# Recognizing the sheet of an IS200/IS605 family transposase

An exposed β-sheet poses a double problem for a binder. Its edge presents backbone groups that need hydrogen-bonding partners in precise register, while its face mixes greasy side chains with polar ones that are costly to bury unpaired. The target here, an IS200/IS605 family transposase or one domain of it, offers such a sheet, bordered by loops and helices.

Target sequence: MEYEHKNHSKFLLMYHVIFVCKYRKKILEPLNAELKQTIHDIEKESDFEILEMETDKDHIHMLIKSEPKVSVVSIVRKLKQETTNRLWKSQGNYLKRYYWGEKTLWSDGYFASTIGNVSKEIAEAYIRNQG

The starting binder is a 94-residue miniprotein: MKKLSDKEIDKVAEKVSKQLDEGLEDAPIKELIDIGLKVMKDALKKYGVDIDEAVSELMFKPSDDDDTEEDIKAWFRIFVTYMFKTLLKLKNNQ

Predicted complex (target, then binder):
């Protein structure tokens, strides 16, 4: 039998954010898999979901689903702080080659947008269609 | 409204990216958001996406000591282009 929810459209906010590596160092390629896993681990402890993330050598793009009560600023702060802390614990020897004077990872700047009024059904279709 | 293939979305996004590059070249930093929204609004209009309804907030925080003006414009162009693609993909799934 089915476990069909007779769901009404659910209000959903999506945040598109970019973090840039401090001093635009091109350091993410060897860290890609661990950075993504670290972000997923943080997601498990958080009230937001990571719908998509793509890394390049010096930045990461993320699409984040959240309820309206959770601000993008708080999400950005948590992700930057936690990824920095955790990656320095596991990859400190690699990171200190680039940031030997301090434990940093991300520029303190960011770009973000809020995409609202997307139903749960539409958001799930979007995720399924990402290759 | 007809459904766009990924290839068609990429082509339109490339045009948006070039238009942004031209519009941002000599623009003061304080105007970047307005320029980005206008370019997207014009480009999304024929696909039935109303940017005033679809995007409730667009923001950036440059790093004062880490970004040149050219860096800020380049990252803004990349960011807006990606957001444009996301909006079209969301429309495809309606």
């Amino acid at each position: 039998m089915e476990y069909e929810h007779k769901n009404h459209s659910k209000f959903l906010l999506m945040y598109h954010v970019i973090f840039v590596c401090k001093y635009r160092k091109k350091i993410l390629e060897p860290l890609n898999a661990e950075l993504k896993q670290t972000i997923h681990d943080i997601e498990k402890e958080s009230d937001f979901e990571i719908l998509e993330m793509e890394t390049d050598k010096d930045h990461i793009h993320m699409l984040i689903k959240s309820e309206p009560k959770v601000s993008v600023v708080s999400i950005v702060r948590k992700l930057k702080q936690e990824t920095t802390n955790r990656l320095w614990k596991s990859q400190g020897n690699y990171l200190k080659r680039y940031y030997w004077g301090e434990k940093t990872l991300w520029s303190d700047g960011y770009f973000a947008s809020t995409i609202g009024n997307v139903s749960k059904e539409i958001a799930e279709a979007y995720i399924r269609n990402q290759g | 409204m007809k459904k766009l293939s990924d290839k068609e979305i990429d082509k339109v996004a490339e045009k948006v990216s070039k238009q942004l590059d031209e519009g941002l070249e000599d623009a003061p930093i304080k105007e970047l958001i307005d320029i980005g929204l206008k370019v997207m609004k014009d480009a999304l209009k024929k696909y039935g996406v109303d940017i005033d309804e679809a995007v409730s907030e667009l923001m950036f925080k440059p790093s004062d000591d880490d970004d040149t003006e050219e860096d800020i414009k380049a990252w803004f162009r990349i960011f807006v282009t990606y957001m444009f693609k996301t909006l079209l993909k969301l429309k495809n799934n309606q």

All structures and outcomes below are computed predictions, untested by experiment.

At the outset, the binder's strand pairs with the target strand running from Y110 to T114. Its third helix lies across the sheet and reaches target I122 and Y126, and an acidic binder loop approaches target R24. Each design mutates the current lead, the best sequence up to that point.

## E57N, I78K, M83N and N93I

This design is a predicted improvement on the starting binder. In the binder's helix, I78 had no steady partner, whereas K78 forms a salt bridge with target D56 and rests against target H59. M83 only grazed the sheet, but N83 hydrogen-bonds to target S113. I93 gives up a hydrogen bond to target N129 and nestles among target I122, A125 and Y126. N57 preserves the strand's backbone pairing.

The helix mutations each seem to match their surroundings, though their shares cannot be separated. All four mutations are carried forward.

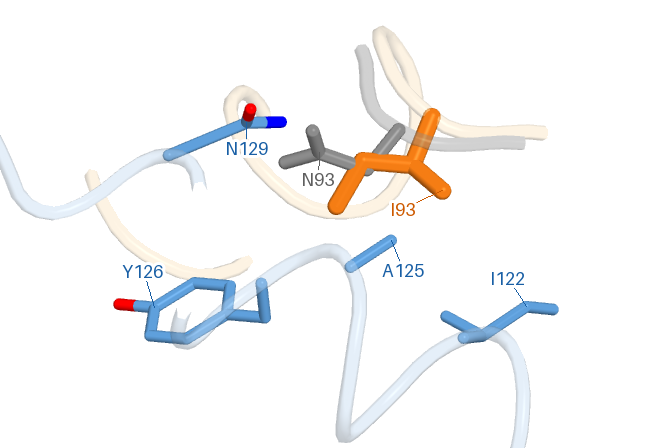
Close-up of N93I with target I122, A125, Y126 and N129, showing the old side chain in gray, the new in orange and target residues in blue. Here and below, any dashes link polar atoms that lie close in one sampled model; the discussion ignores those that don't recur across predictions.

## K61H and D71F

In the presence of K61H and D71F, predicted binding appears greatly diminished. The model cannot place this binder with confidence, so only the former contacts are known. Binder K61 paired with target Y110, and binder D71 formed a salt bridge with target R24. Phenylalanine cannot balance arginine's charge, a plausible cost, but either mutation could be responsible.

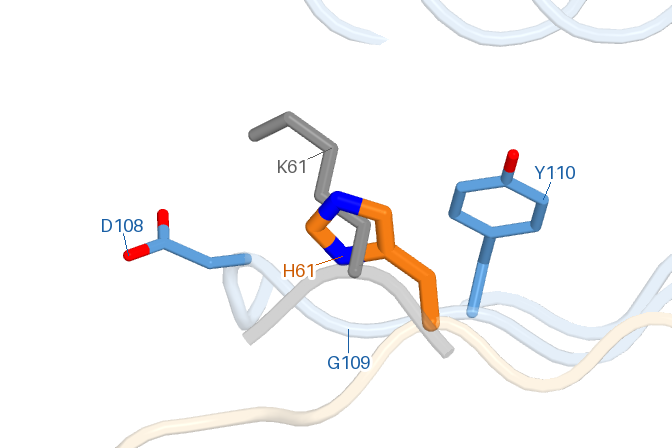
Close-up of K61H with target D108, G109 and Y110.

## N57A, L58Y, F79Y and Q94Y

This variant loses much of its predicted affinity, and no reliable complex emerges. In the current lead, binder N57 and L58 lie along target T114 and S113, Q94 touches target I122, and F79 is surrounded by target H16, I18 and F111 to S113. A hydroxyl on that enclosed ring might lack room or a partner, although the other mutations remain suspects.

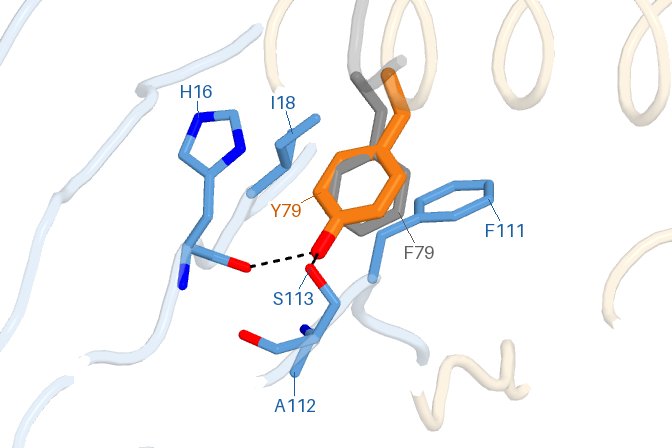
Close-up of F79Y with target H16, I18, F111, A112 and S113.

## N57H, F60P, S63T and Y82N

Placed in the current lead, these mutations shift predicted binding sharply for the worse, again leaving the pose uncertain. Binder F60 rested on target F111, and proline, lacking an amide hydrogen, generally disrupts strands. Asparagine is probably too short to reproduce binder Y82's hydrogen bond to target E54. The effects at 57, beside target T114, and 63, beside target S107 and D108, are unknown.

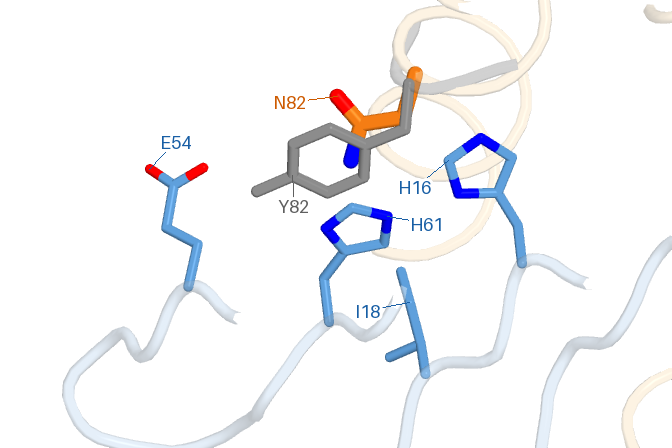
Close-up of Y82N, laid onto the earlier design's pose, with target H16, I18, E54 and H61.

## N57K and N83A

This variant is expected to bind far less avidly than the current lead. Binder K57 still pairs with the backbone of target T114. A83, however, cannot hydrogen-bond to target S113 and scarcely reaches target H16. Nearby, binder Y82 loses contact with target I18, and T86 its hydrogen bond to target Y126. Removing the amide may loosen the helix, though the added charge could also matter.

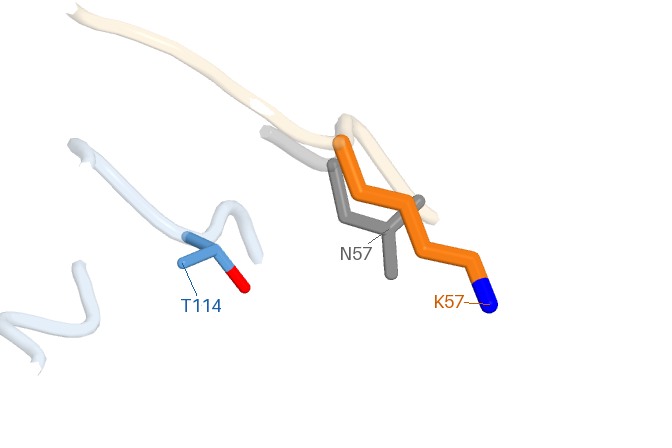
Close-up of N57K with target T114.

## V55I, L58F, Y82F and I93P

The prediction is a large regression from the current lead. Without its hydroxyl, binder F82 cannot bond to target E54. P93 abandons the patch formed by target I122, A125 and Y126, and proline also tends to break helices. These losses probably outweigh a new backbone bond from binder F58 to target H5. I55 remains peripheral.

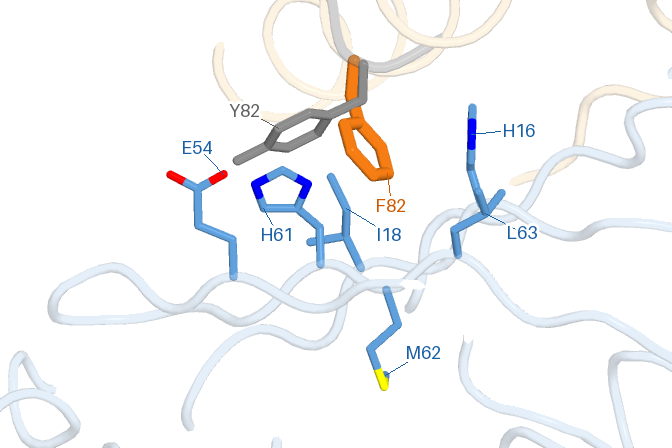
Close-up of Y82F with target H16, I18, E54, H61, M62 and L63.

## F79N and N83A

With this pair, modelled binding appears diminished. Binder N79 retains contact with target I18 and F111 but loses the ring's reach to H16, A112 and S113. A83 touches target F111 and gives up the hydrogen bond to S113. The helix thus seems to bury a polar amide without a partner while shedding a satisfied one.

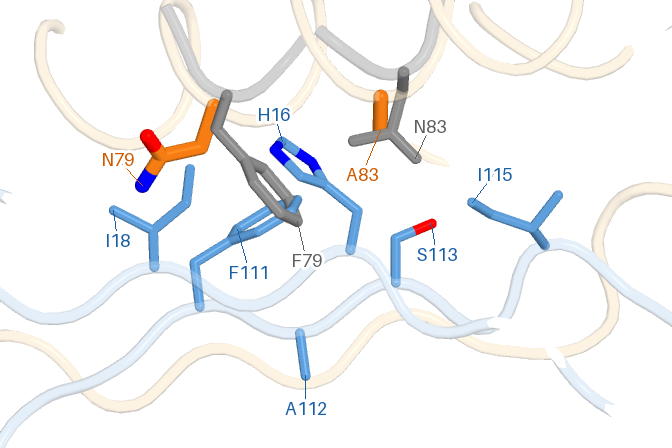
Close-up of F79N and N83A with target H16, I18, F111, A112, S113 and I115.

## F60W, K61R, K89Y and Q94W

Predicted affinity falls steeply. Binder W60, R61 and W94 still meet target F111, Y110 and I122, respectively, so their bulk finds no new partners. R61 loses a hydrogen bond to target D108, and Y89 trades a salt bridge with target E52 for contact with N129. Hydrogen bonds from binder Y82 and T86 also disappear, suggesting a slightly displaced helix.

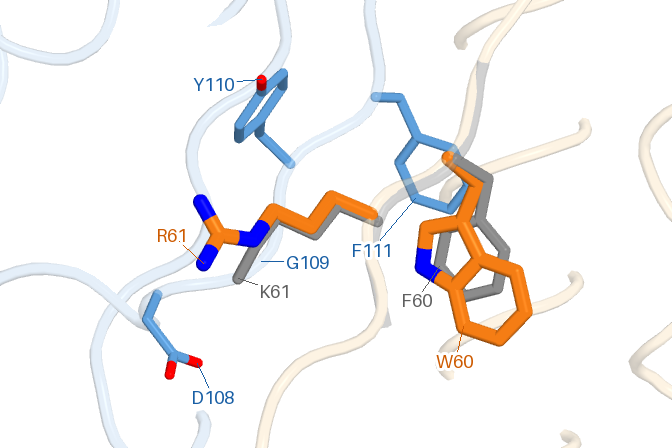
Close-up of K61R and F60W with target D108, G109, Y110 and F111.

## A54M, S63F, F76M and N83E

These mutations shift computed binding unfavorably. Binder M54 and M76 preserve the contacts with target G116 and F111. F63 exchanges hydrogen bonds to target S107 and D108 for packing against V20 and G109 to F111. E83 bonds to target H16 and S113, but brings a charge into the interface, where shedding water may cost more than those bonds return.

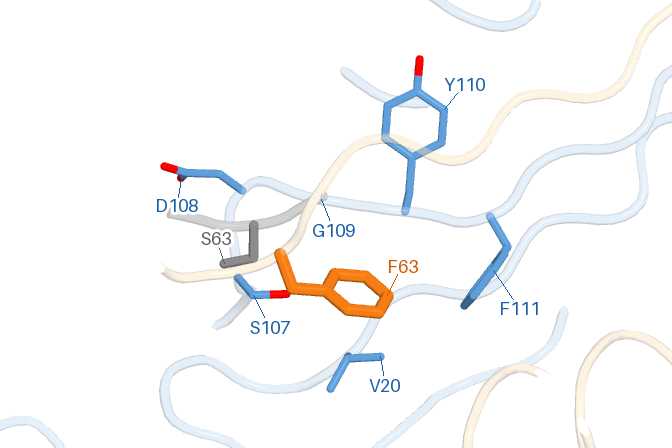
Close-up of S63F with target V20, S107, D108, G109, Y110 and F111.

## M59E, D67L, W75L and F79N

This variant is predicted to bind more avidly than the current lead. Binder E59 adds a hydrogen bond to target Y110. L67 surrenders a salt bridge but packs against target R24 and F111, while neighboring D66 gains a salt bridge with target K22. The smaller L75 sits on target H59 and F111.

Binder N79 now hydrogen-bonds to the backbone of target H16 and to S113, as it did not alongside N83A. Retaining N83, or shrinking residue 75, may let its amide find these partners. All four mutations enter the current lead.

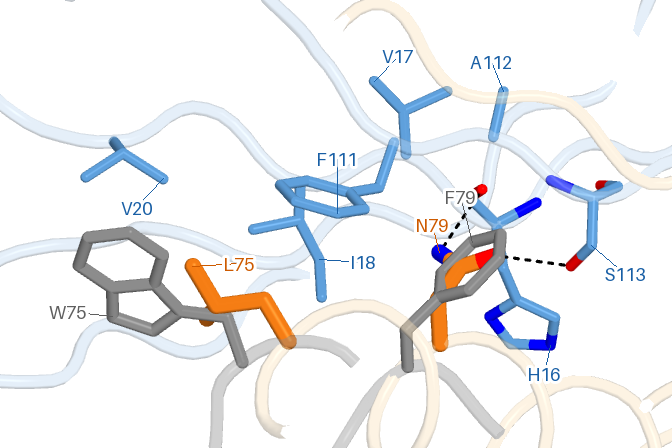
Close-up of F79N and W75L with target H16, V17, I18, V20, F111, A112 and S113.

## A54P, L58I, K61I and Y82F

The computed result is a large regression. Binder P54 and I61 lose their backbone bonds to target G116 and Y110, and I58 withdraws from target S113. F82 keeps the contacts that tyrosine had with target H16 and H61. Fraying at both ends of the strand pairing is therefore the likeliest explanation.

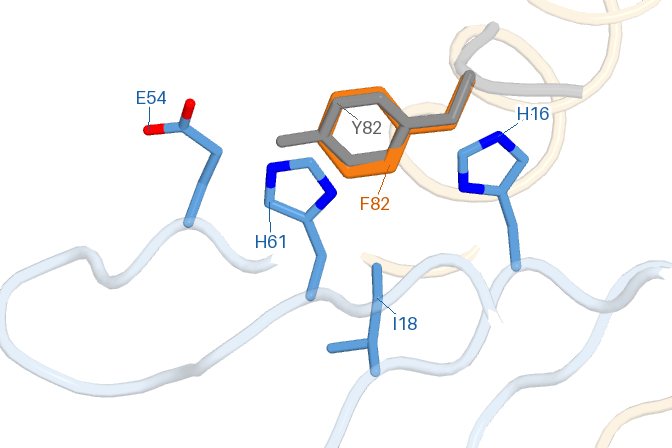
Close-up of Y82F with target H16, I18, E54 and H61.

## L87I and K89Y

In the presence of these mutations, predicted binding appears essentially unaffected. Binder I87 touches target I115 as leucine did, and Y89 lies against target Y126 as lysine did. Both helix positions seem to tolerate a different shape that supplies similar packing. Neither mutation is kept.

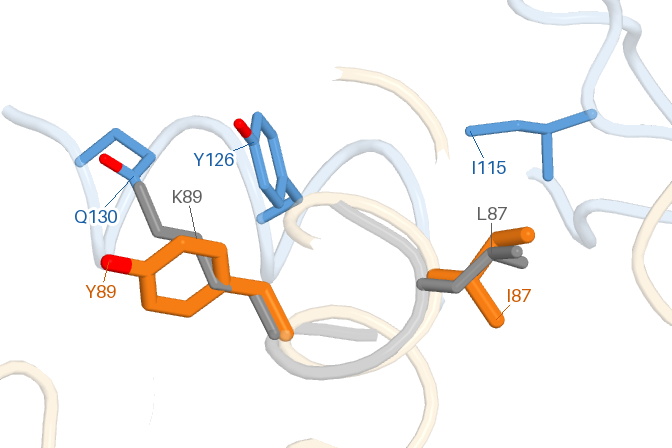
Close-up of K89Y and L87I with target I115, Y126 and Q130.

## S56Y, S63R, L75S and N79F

This variant suffers a large loss of predicted affinity. Binder F79 packs broadly but cannot make the amide's hydrogen bonds to target H16 and S113. S75 bonds to target H59 yet offers little nonpolar surface to F111. R63 loses the bond to target S107, and Y56 hardly engages. Phenylalanine served at 79 in earlier leads, so its value probably depends on its neighbors.

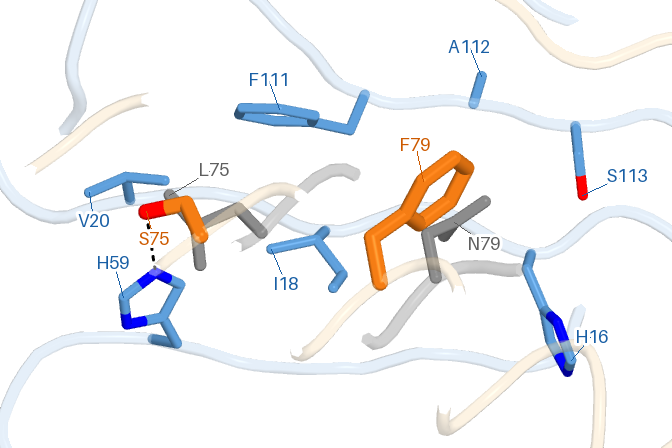
Close-up of N79F and L75S with target H16, I18, V20, H59, F111, A112 and S113.

## S56V and K61H

Placed in the current lead, this pair shifts predicted binding favorably. Binder H61 maintains the backbone pairing with target Y110 and adds a further hydrogen bond to it. V56 makes little contact itself, but valine favors extended backbones, and adjacent V55 now pairs with target G116. Both mutations are carried forward. Histidine is evidently acceptable at 61 here, which casts suspicion on D71F in the earlier pair, although the background differs.

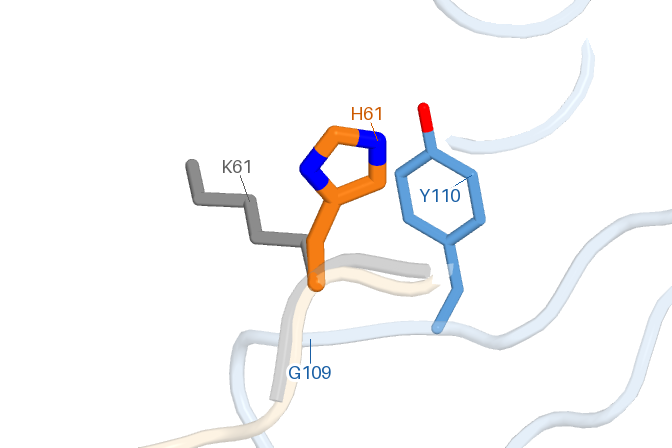
Close-up of K61H with target G109 and Y110.

## E53K, D65P, Y82Q and T86I

This variant is expected to bind much less avidly than the current lead. Binder Q82 still touches target H16 but loses tyrosine's hydrogen bonds and its packing on target H61. I86 gains contact with target L63 while forfeiting a hydrogen bond to H16. K53 and P65 have no steady partners, yet nearby bonds to target G116 and S107 vanish, so the damage may be distributed.

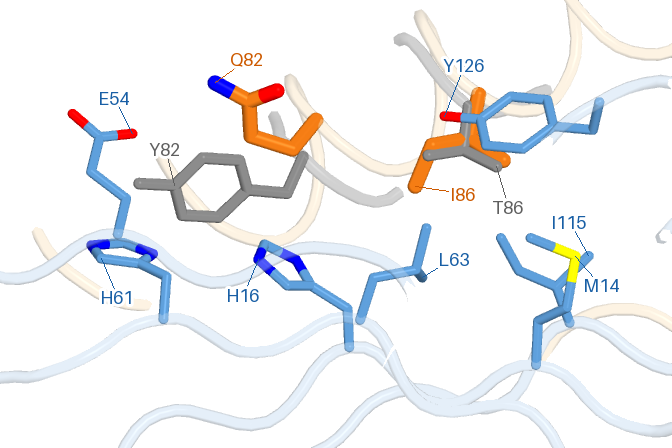
Close-up of T86I and Y82Q with target M14, H16, E54, H61, L63, I115 and Y126.

## A54T, F60L, L87I and K89A

The prediction is a regression from the current lead. Binder T54, L60, I87 and A89 keep their respective partners, target G116, F111, I115 and Y126. Smaller side chains at 60 and 89 may cover less surface, but the contacts do not clearly explain the decline.

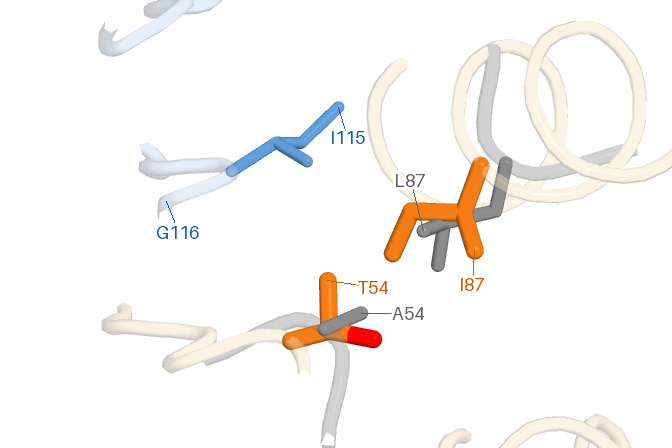
Close-up of A54T and L87I with target I115 and G116.

## S63Y and L75F

With these mutations, modelled binding appears about the same. Binder F75 extends to target V20 and R24, and Y63 settles on target G109. Meanwhile, binder L67 leaves target R24 and K78 loses its salt bridge with target D56. Gains and losses may cancel, and the current lead stands.

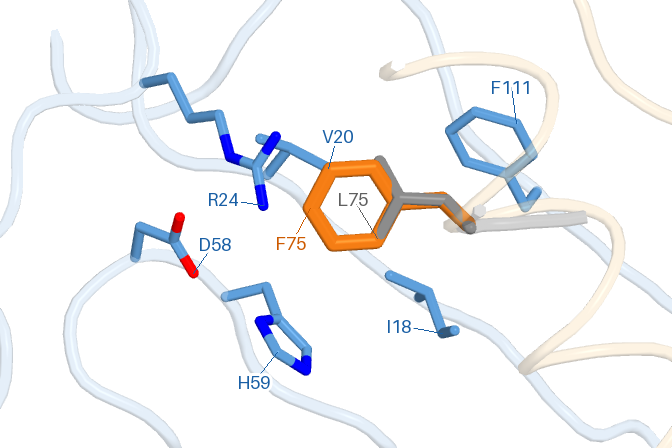
Close-up of L75F with target I18, V20, R24, D58, H59 and F111.

## What the site asks of a binder

The best design carries S56V, E57N, M59E, K61H, D67L, W75L, I78K, F79N, M83N and N93I. It is predicted to bind far better than the starting binder, with a confidently modelled interface.

Final sequence: MKKLSDKEIDKVAEKVSKQLDEGLEDAPIKELIDIGLKVMKDALKKYGVDIDEAVVNLEFHPSDDDLTEEDIKALFRKNVTYNFKTLLKLKNIQ

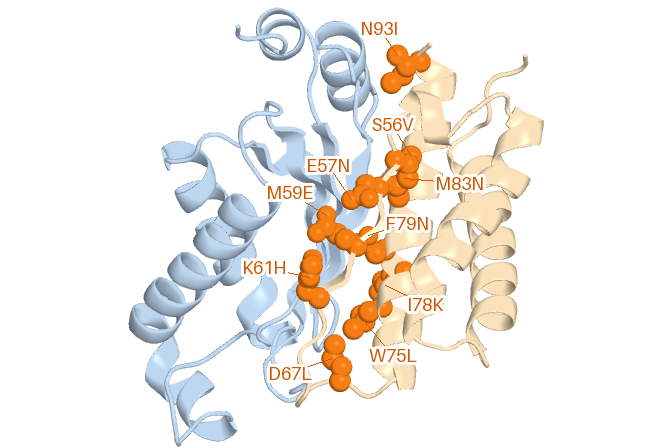
The final complex, with the target in pale blue, the binder in pale orange and side chains that differ from the start as orange spheres.

Because mutations came in groups, individual preferences remain inferences. The predictions favor continuous backbone pairing from binder 54 to 61 along target G116 to Y110, with glutamate at 59 and histidine at 61 also bonding to target Y110.

On the sheet's face, they favor polar groups with partners: binder N79 and N83 at target S113, Y82 reaching target E54, and T86 at target H16. Hydrophobic side chains at binder 60, 67, 75 and 76 cover target F111, while those at 87, 90 and 93 meet target I115, I122 and Y126. Around the rim, binder D66, D71 and K78 complement the charges of target K22, R24 and D56.

The predictions leave some latitude at binder 63, 75, 87 and 89. They disfavor designs that put proline in the paired segment or at 93, replace Y82 or N83, or bury a polar group with nothing to bond to.